Student: The target is a J domain-containing protein from Candidatus Altarchaeota: MESDNFEQIDKARKSLNLGETATLKEIKEAYRELVKRYHPDRYKGRKKKEFEERMKEINKAYKLIMEYCENYRYSFTKKGVEDFYSKYMKGFQEDWMWGPGKENKEIKKDDYRGI

The starting binder is a nanobody: QVQLVESGGGLVQAGGSLRLSCAASGNIHHIVYAGWYRQTPGSQRELVATIIESEGTLAGNTNYVDSVKGRFTISGDNAKNTVYLQMSSLKPEDTAVYYCNLDDYDSRYNEVYDYWGQGTQVTVSS

The predicted pose of the binder on its target:
């Protein structure tokens, strides 16, 4: 088991204020919010340098999370596509009052039915 | 309408300890930076210690002026909007008015507001 990979991803998602699951849109929105919050150009001197270091940490985390997402293999088989939309539509219907629950992106790795 | 209230200053003998507190009141949104500065008469305000927010709390990177490293510790309690300076092994040279500084990020307007306390006197007798 590659515990270093999980530990790196887990640290990176926490650095981005992400929960244990997120859509790509949520990841990008979280990153954009942190960039606004820590923008070094609002600060001068030593304080600016401290925020520059914080932004380096955020950028490193974002790069790692995006690389993880970019290497995820989506299934284009009939079964893979149908399994994805079955879970997506089921979760959406169950959370009808707006706010689909957590989105599950691991369709090919998920043998469960009805989750 | 944010106010910063420092407390914990006073007179202490050399070698003693004090704990300064800086509590923010009013409409604080998200503290992204806190620092302690000090000033003696006739001098400019100098940095003592800073802490930057990380992962939603004031537990990120700290920075200290060399003269206080190993003796002072900055920390925060985000639930109370309070920042602390634990001062140990105090020296007469630490005598100054200590000021806290907080930067508050308001995401509604994408603005950072800079607040300063009124200061608390620390006097270290020889």
């Amino acid at each position: 088991m590659e515990s270093d990979n999980f530990e790196q991803i887990d640290k990176a998602r926490k650095s981005l204020n992400l929960g244990e699951t997120a859509t790509l849109k949520e990841i990008k929105e979280a990153y954009r919010e942190l960039v606004k919050r820590y923008h070094p150009d609002r600060y001068k001197g030593r304080k600016k340098k401290e925020f520059e270091e914080r932004m380096k940490e955020i950028n490193k985390a974002y790069k790692l999370i995006m690389e993880y997402c970019e290497n995820y293999r989506y299934s284009f088989t009939k079964k893979g596509v149908e399994d994805f939309y079955s879970k997506y539509m089921k979760g959406f219907q169950e959370d009808w009052m707006w706010g689909p629950g957590k989105e599950n992106k691991e369709i090919k790795k998920d043998d469960y039915r009805g989750i | 309408q944010v106010q910063l209230v420092e407390s914990g200053g006073g007179l202490v003998q050399a070698g003693g300890s004090l704990r300064l507190s800086c509590a923010a009141s009013g409409n604080i949104h998200h503290i992204v930076y806190a620092g302690w500065y000090r000033q003696t008469p006739g001098s400019q305000r100098e940095l003592v210690a800073t802490i930057i927010e990380s992962e939603g709390t004031l537990a990120g990177n700290t920075n200290y002026v060399d003269s206080v490293k190993g003796r002072f510790t900055i920390s925060g309690d985000n639930a109370k909007n309070t920042v602390y300076l634990q001062m140990s092994s105090l020296k007469p040279e630490d005598t100054a008015v200590y000021y806290c500084n907080l930067d508050d990020y308001d995401s509604r307007y994408n603005e950072v507001y800079d607040y300063w306390g009124q200061g608390t006197q620390v006097t270290v007798s020889s």

How does it sit?

Tutor: All structures and binding effects here are computed predictions, not measurements. Numbering runs sequentially along each chain. The nanobody covers a mostly helical, positively charged surface. Its Val32, Tyr33 and Ile52 gather around target Phe51, while its CDR3 residues Asn101, Asp103 and Asp114 engage target Lys47.

Student: What happens with isoleucine 52 to threonine and tyrosine 105 to tryptophan?

Tutor: Predicted affinity is much lower. In CDR2, Ile52 rests against target Glu50, Phe51 and Arg54; in CDR3, Tyr105 hydrogen-bonds to target Glu33. Threonine offers less nonpolar surface and tryptophan lacks the hydroxyl, but the variant cannot be placed reliably, so either explanation is tentative.

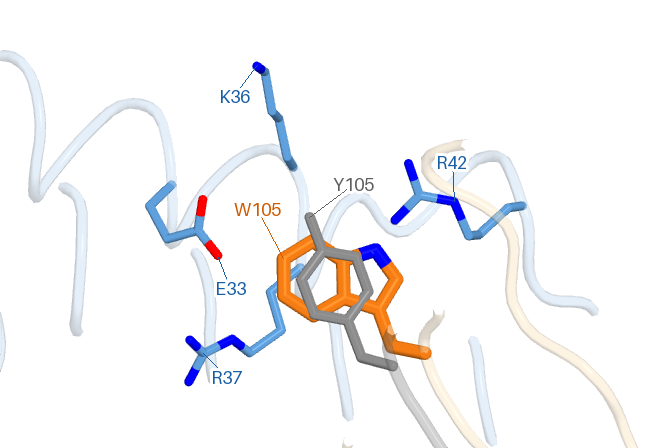
Tyrosine 105 (gray) to tryptophan (orange), with target Glu33, Lys36, Arg37 and Arg42 in blue. Each close-up shows one of several predicted models, with close polar atoms joined by dashes; the description keeps to bonds found in a majority of the models.

Student: And histidine 30 to asparagine with valine 112 to alanine?

Tutor: Computed binding goes up, making this the parent sequence for further mutations. In CDR1, His30 hydrogen-bonds to target Arg37, which asparagine only grazes. In CDR3, alanine keeps valine's contact with target Arg42 but loses Tyr43. These sparser contacts don't explain the gain.

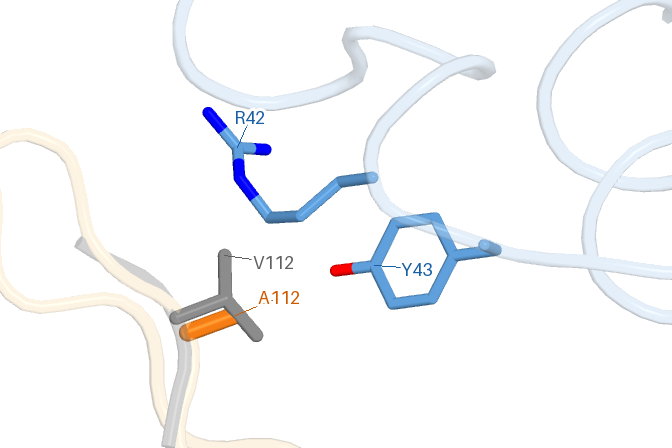
Valine 112 to alanine, beside target Arg42 and Tyr43.

Student: What about changing both isoleucine 52 and glutamate 53 to lysine?

Tutor: Binding goes down sharply in the prediction, with no dependable pose. The parent's Glu53 forms a salt bridge with target Arg37, and its Ile52 lies against target Arg54. Those arginines probably repel the lysines.

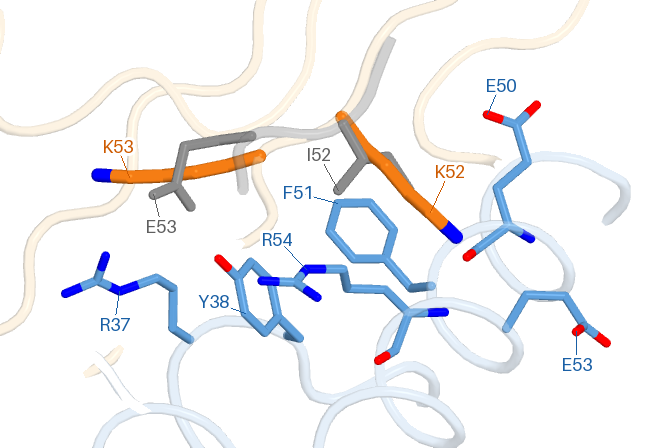
Isoleucine 52 and glutamate 53 to lysine, overlaid on the parent's pose near target Arg37, Phe51 and Arg54.

Student: Serine 54 to asparagine, plus asparagine 101 to glycine?

Tutor: Predicted affinity is lower. Binder position 54 still hydrogen-bonds to target Arg54, but glycine loses the bond to target Lys47, and binder Asp114's salt bridge disappears too. A looser hold on that lysine may be responsible.

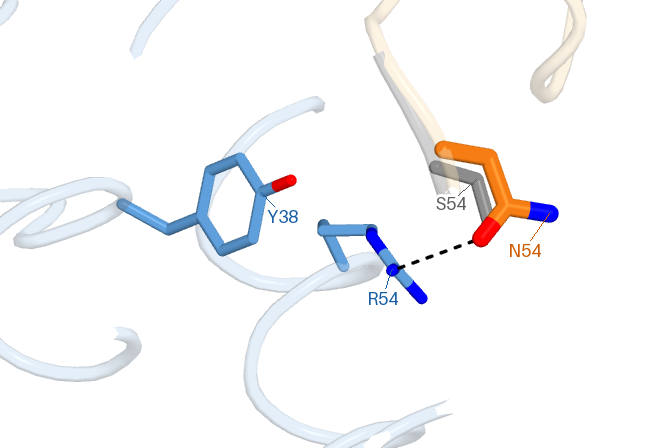
Serine 54 to asparagine, near target Tyr38 and Arg54.

Student: How does isoleucine 52 to tyrosine fare with serine 54 to aspartate?

Tutor: Computed binding goes far down, and the placement is uncertain. Aspartate could in principle suit serine's partner, target Arg54, whereas tyrosine may be too bulky for isoleucine's place against target Phe51. Their effects can't be separated.

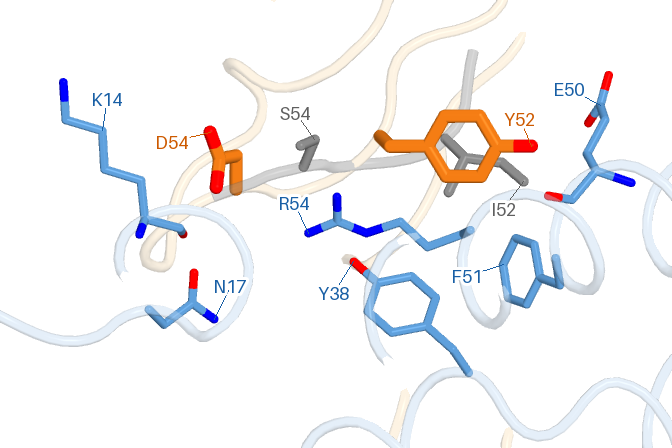
Isoleucine 52 to tyrosine and serine 54 to aspartate, with target Tyr38, Phe51 and Arg54.

Student: Valine 32 to proline and glutamate 55 to tyrosine?

Tutor: This variant has much lower predicted affinity and no trustworthy pose. The parent's Val32 touches target Arg37, and its Glu55 meets target Lys14 and Ser15. Proline might distort CDR1, or tyrosine might crowd its neighbours.

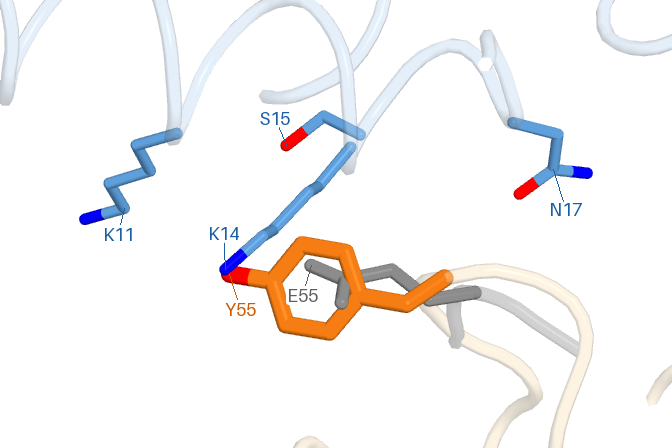
Glutamate 55 to tyrosine, near target Lys14, Ser15 and Asn17.

Student: What about glutamate 53 to leucine and glutamate 55 to methionine?

Tutor: Predicted affinity is higher, and both join the parent sequence. Leucine gives up the salt bridge to target Arg37 but keeps a backbone hydrogen bond to target Tyr38. Position 55 shifts from target Lys14 and Ser15 onto Arg37, while binder Val32 regains target Tyr38 and Phe51. Nonpolar packing seems to outweigh the lost charge pairing.

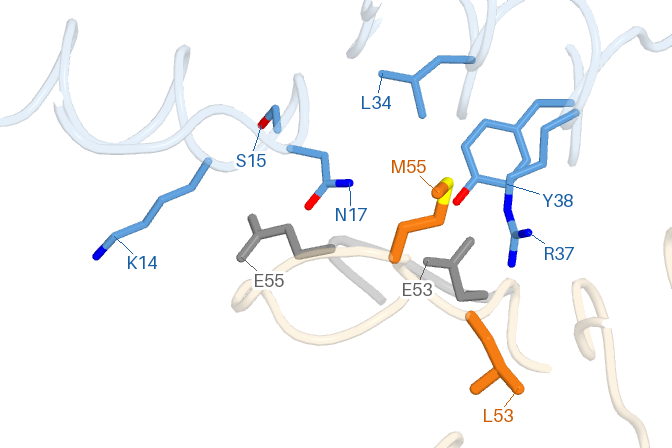
Glutamate 53 to leucine and glutamate 55 to methionine, with target Lys14, Arg37 and Tyr38.

Student: Serine 54 to proline with threonine 57 to asparagine?

Tutor: Computed binding goes up, so both are carried forward. Serine has only glancing contacts, and proline has no steady ones. Where threonine brushes target Lys14, asparagine settles against it, and hydrogen bonds form with target Asn17 and the Leu18 backbone. Binder Leu58 also gains a backbone bond to target Lys14. Proline may help by stiffening CDR2.

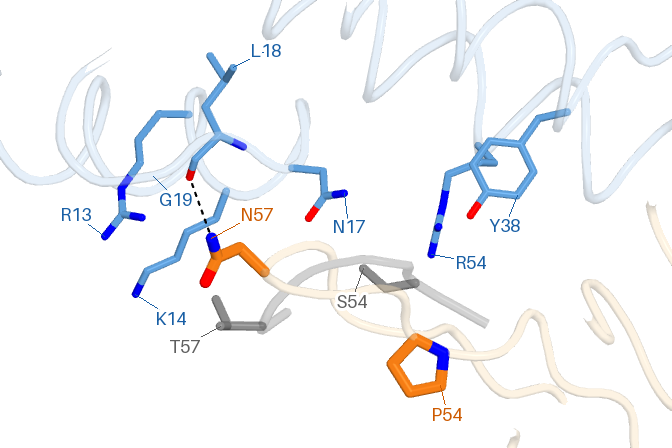
Serine 54 to proline and threonine 57 to asparagine, with target Lys14, Asn17, Leu18 and Tyr38.

Student: And asparagine 57 to tyrosine with aspartate 114 to glutamine?

Tutor: Predicted affinity is about the same, so the parent sequence stays. Tyrosine trades the hydrogen bond to target Leu18 for broader packing along that loop, perhaps an even exchange. Binder position 114 only skims target Lys47 either way, though binder Asn101 loses its bond there.

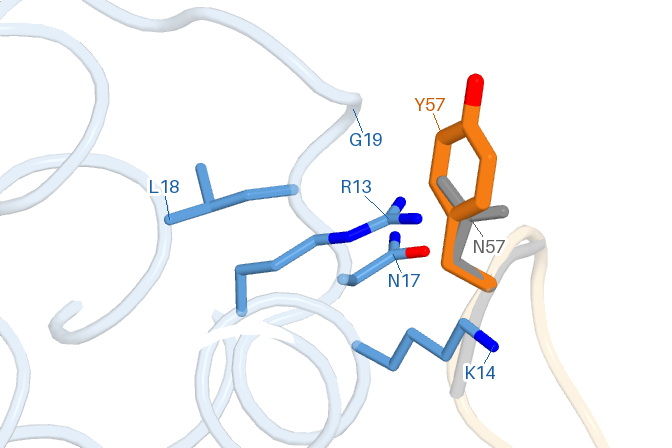
Asparagine 57 to tyrosine, beside target Lys14, Asn17, Leu18 and Gly19.

Student: Suppose alanine 59 and aspartate 114 both change to glutamate?

Tutor: Computed binding is essentially unchanged, and neither is kept. Binder position 59 bonds to target Arg54 through its backbone, which glutamate preserves. Binder Glu114 gains a salt bridge to target Lys47, without evident net benefit.

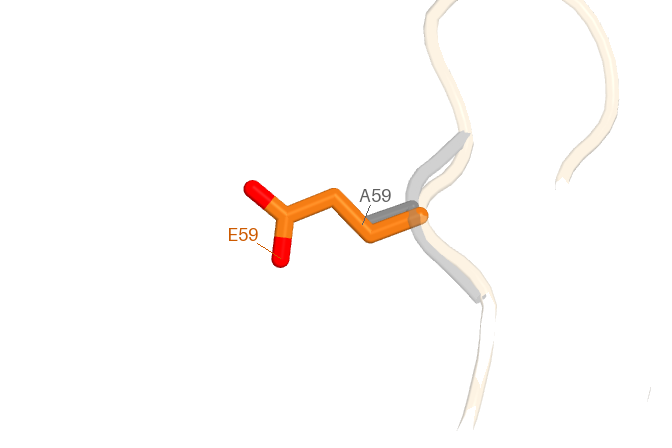
Alanine 59 to glutamate, with no target residue near enough to draw.

Student: Leucine 53 to valine and asparagine 101 to serine?

Tutor: That pair lowers predicted affinity. Valine, like leucine, hardly meets target Tyr38. Serine loses asparagine's hydrogen bond to target Lys47, perhaps being too short. CDR1 also loses contacts with target Arg37, Tyr38 and Phe51, so the cause may be shared.

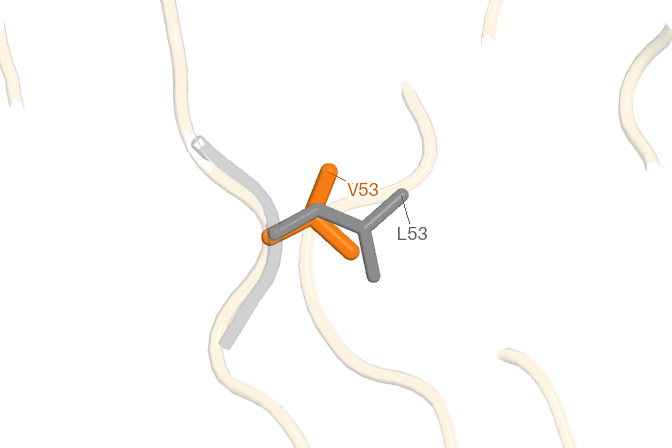
Leucine 53 to valine, with no target residue in drawing range.

Student: What of asparagine 57 to phenylalanine and aspartate 103 to glycine?

Tutor: Computed binding goes down steeply. Phenylalanine lies along target Asn17, Leu18 and Gly19 much as tyrosine does. Suspicion therefore falls on glycine, which removes the salt bridge to target Lys47, although neither mutation appears alone.

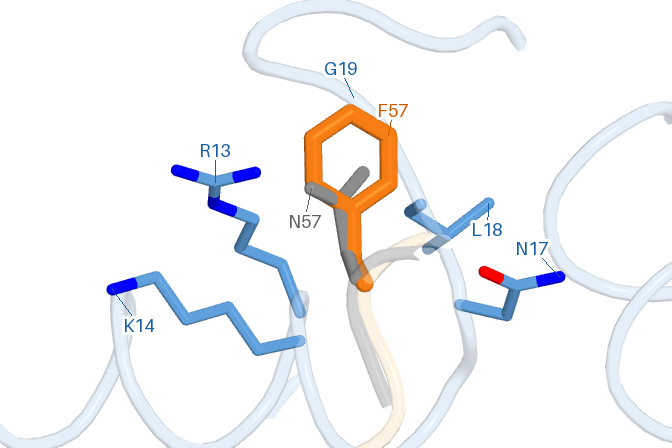
Asparagine 57 to phenylalanine, near target Lys14, Asn17, Leu18 and Gly19.

Student: Isoleucine 31 to tryptophan with asparagine 57 to glycine?

Tutor: Predicted affinity is far lower. Isoleucine just reaches target Arg37, and tryptophan finds no stable partner. Glycine makes a backbone bond to target Lys14 but loses Asn17 and Leu18, while binder Leu58 leaves target Tyr38. CDR2 may become too flexible.

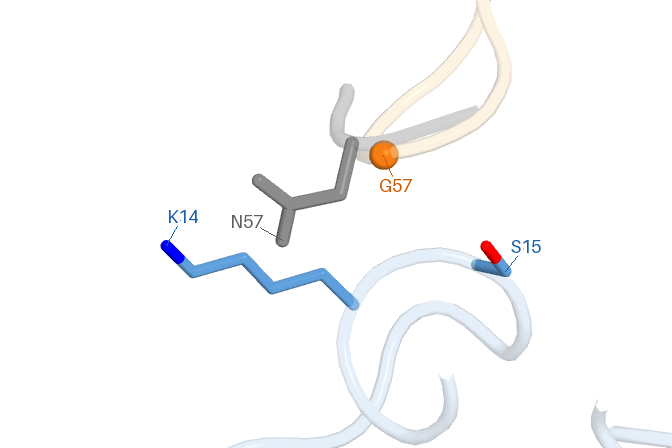
Asparagine 57 to glycine near target Lys14 and Ser15, with the parent overlaid on the variant's pose.

Student: And asparagine 57 to glycine with asparagine 30 to histidine?

Tutor: Computed binding goes down here too, though less. Histidine leans on target Arg37 without the hydrogen bond that the parent's Asn30 now makes. Glycine again loses target Asn17 and Leu18, strengthening the suspicion that those contacts matter.

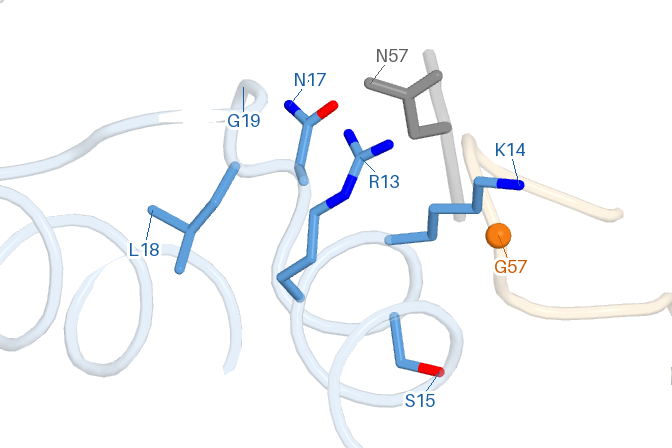
Asparagine 57 to glycine, with target Lys14, Asn17 and Leu18.

Student: Tyrosine 33 to asparagine and leucine 58 to glycine?

Tutor: The prediction is much lower affinity, with no reliable placement. Binder Tyr33 covers target Lys47, Glu50 and Phe51, while binder Leu58 covers target Ser15, Tyr38 and Arg54. Shrinking both presumably strips away too much packing.

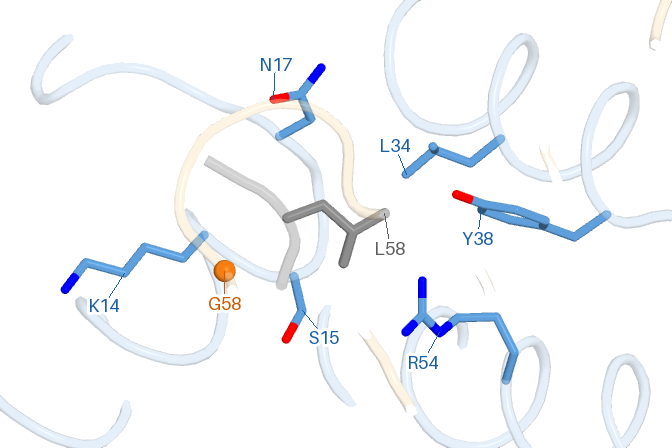
Leucine 58 to glycine, overlaid on the parent's pose near target Ser15, Tyr38 and Arg54.

Student: How about aspartate 103 to tyrosine and glutamate 111 to lysine?

Tutor: Computed binding goes down. Tyrosine rests on target Tyr43 and Lys47 but cannot replace aspartate's salt bridge. Lysine loses glutamate's faint contact with target Arg42. Making CDR3 more positive probably suits this surface poorly.

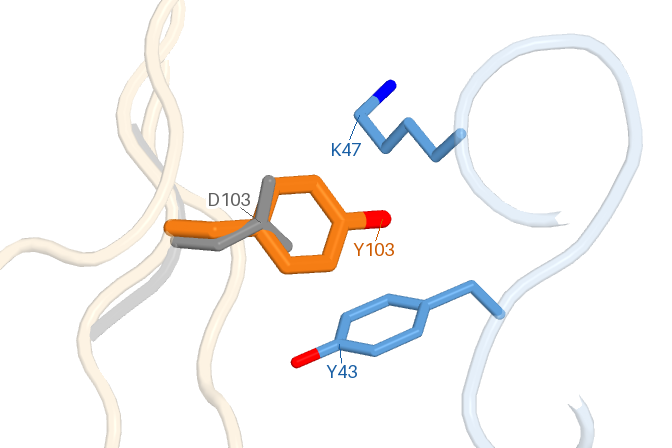
Aspartate 103 to tyrosine, beside target Tyr43 and Lys47.

Student: Which design comes out best?

Tutor: The one carrying Asn30, Leu53, Pro54, Met55, Asn57 and Ala112. Its predicted affinity is much higher than the starting design's, and its interface is modelled confidently: QVQLVESGGGLVQAGGSLRLSCAASGNIHNIVYAGWYRQTPGSQRELVATIILPMGNLAGNTNYVDSVKGRFTISGDNAKNTVYLQMSSLKPEDTAVYYCNLDDYDSRYNEAYDYWGQGTQVTVSS

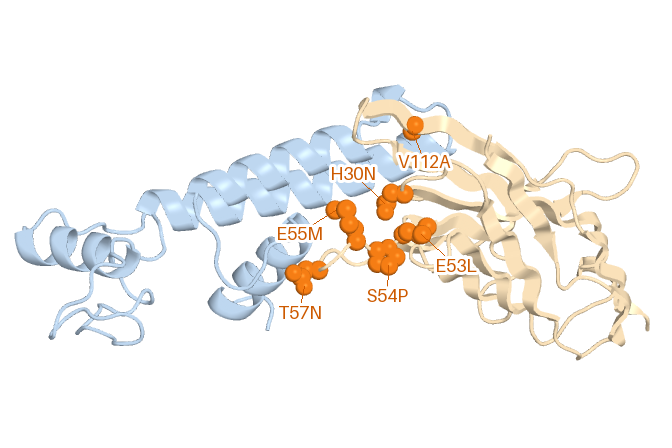
The final complex, with the target pale blue, the binder pale orange and mutated side chains as orange spheres.

Student: So what does this target want from a binder?

Tutor: The mutations come in pairs, so individual preferences are inferences. The predictions favor a hydrophobic centre, with binder Val32, Tyr33, Ile52 and Leu58 around target Tyr38 and Phe51. Target Lys47 appears to want a carboxylate at binder position 103 and a hydrogen-bonding amide at 101, while 114 is more forgiving.

In CDR2, they favor nonpolar Leu53 with Met55, and Pro54 with an asparagine or tyrosine at 57 reaching the target loop around Asn17. They disfavor glycine at contact positions, added lysines facing this positive surface, and replacing the binder's central Ile52 with something polar, charged or bulky.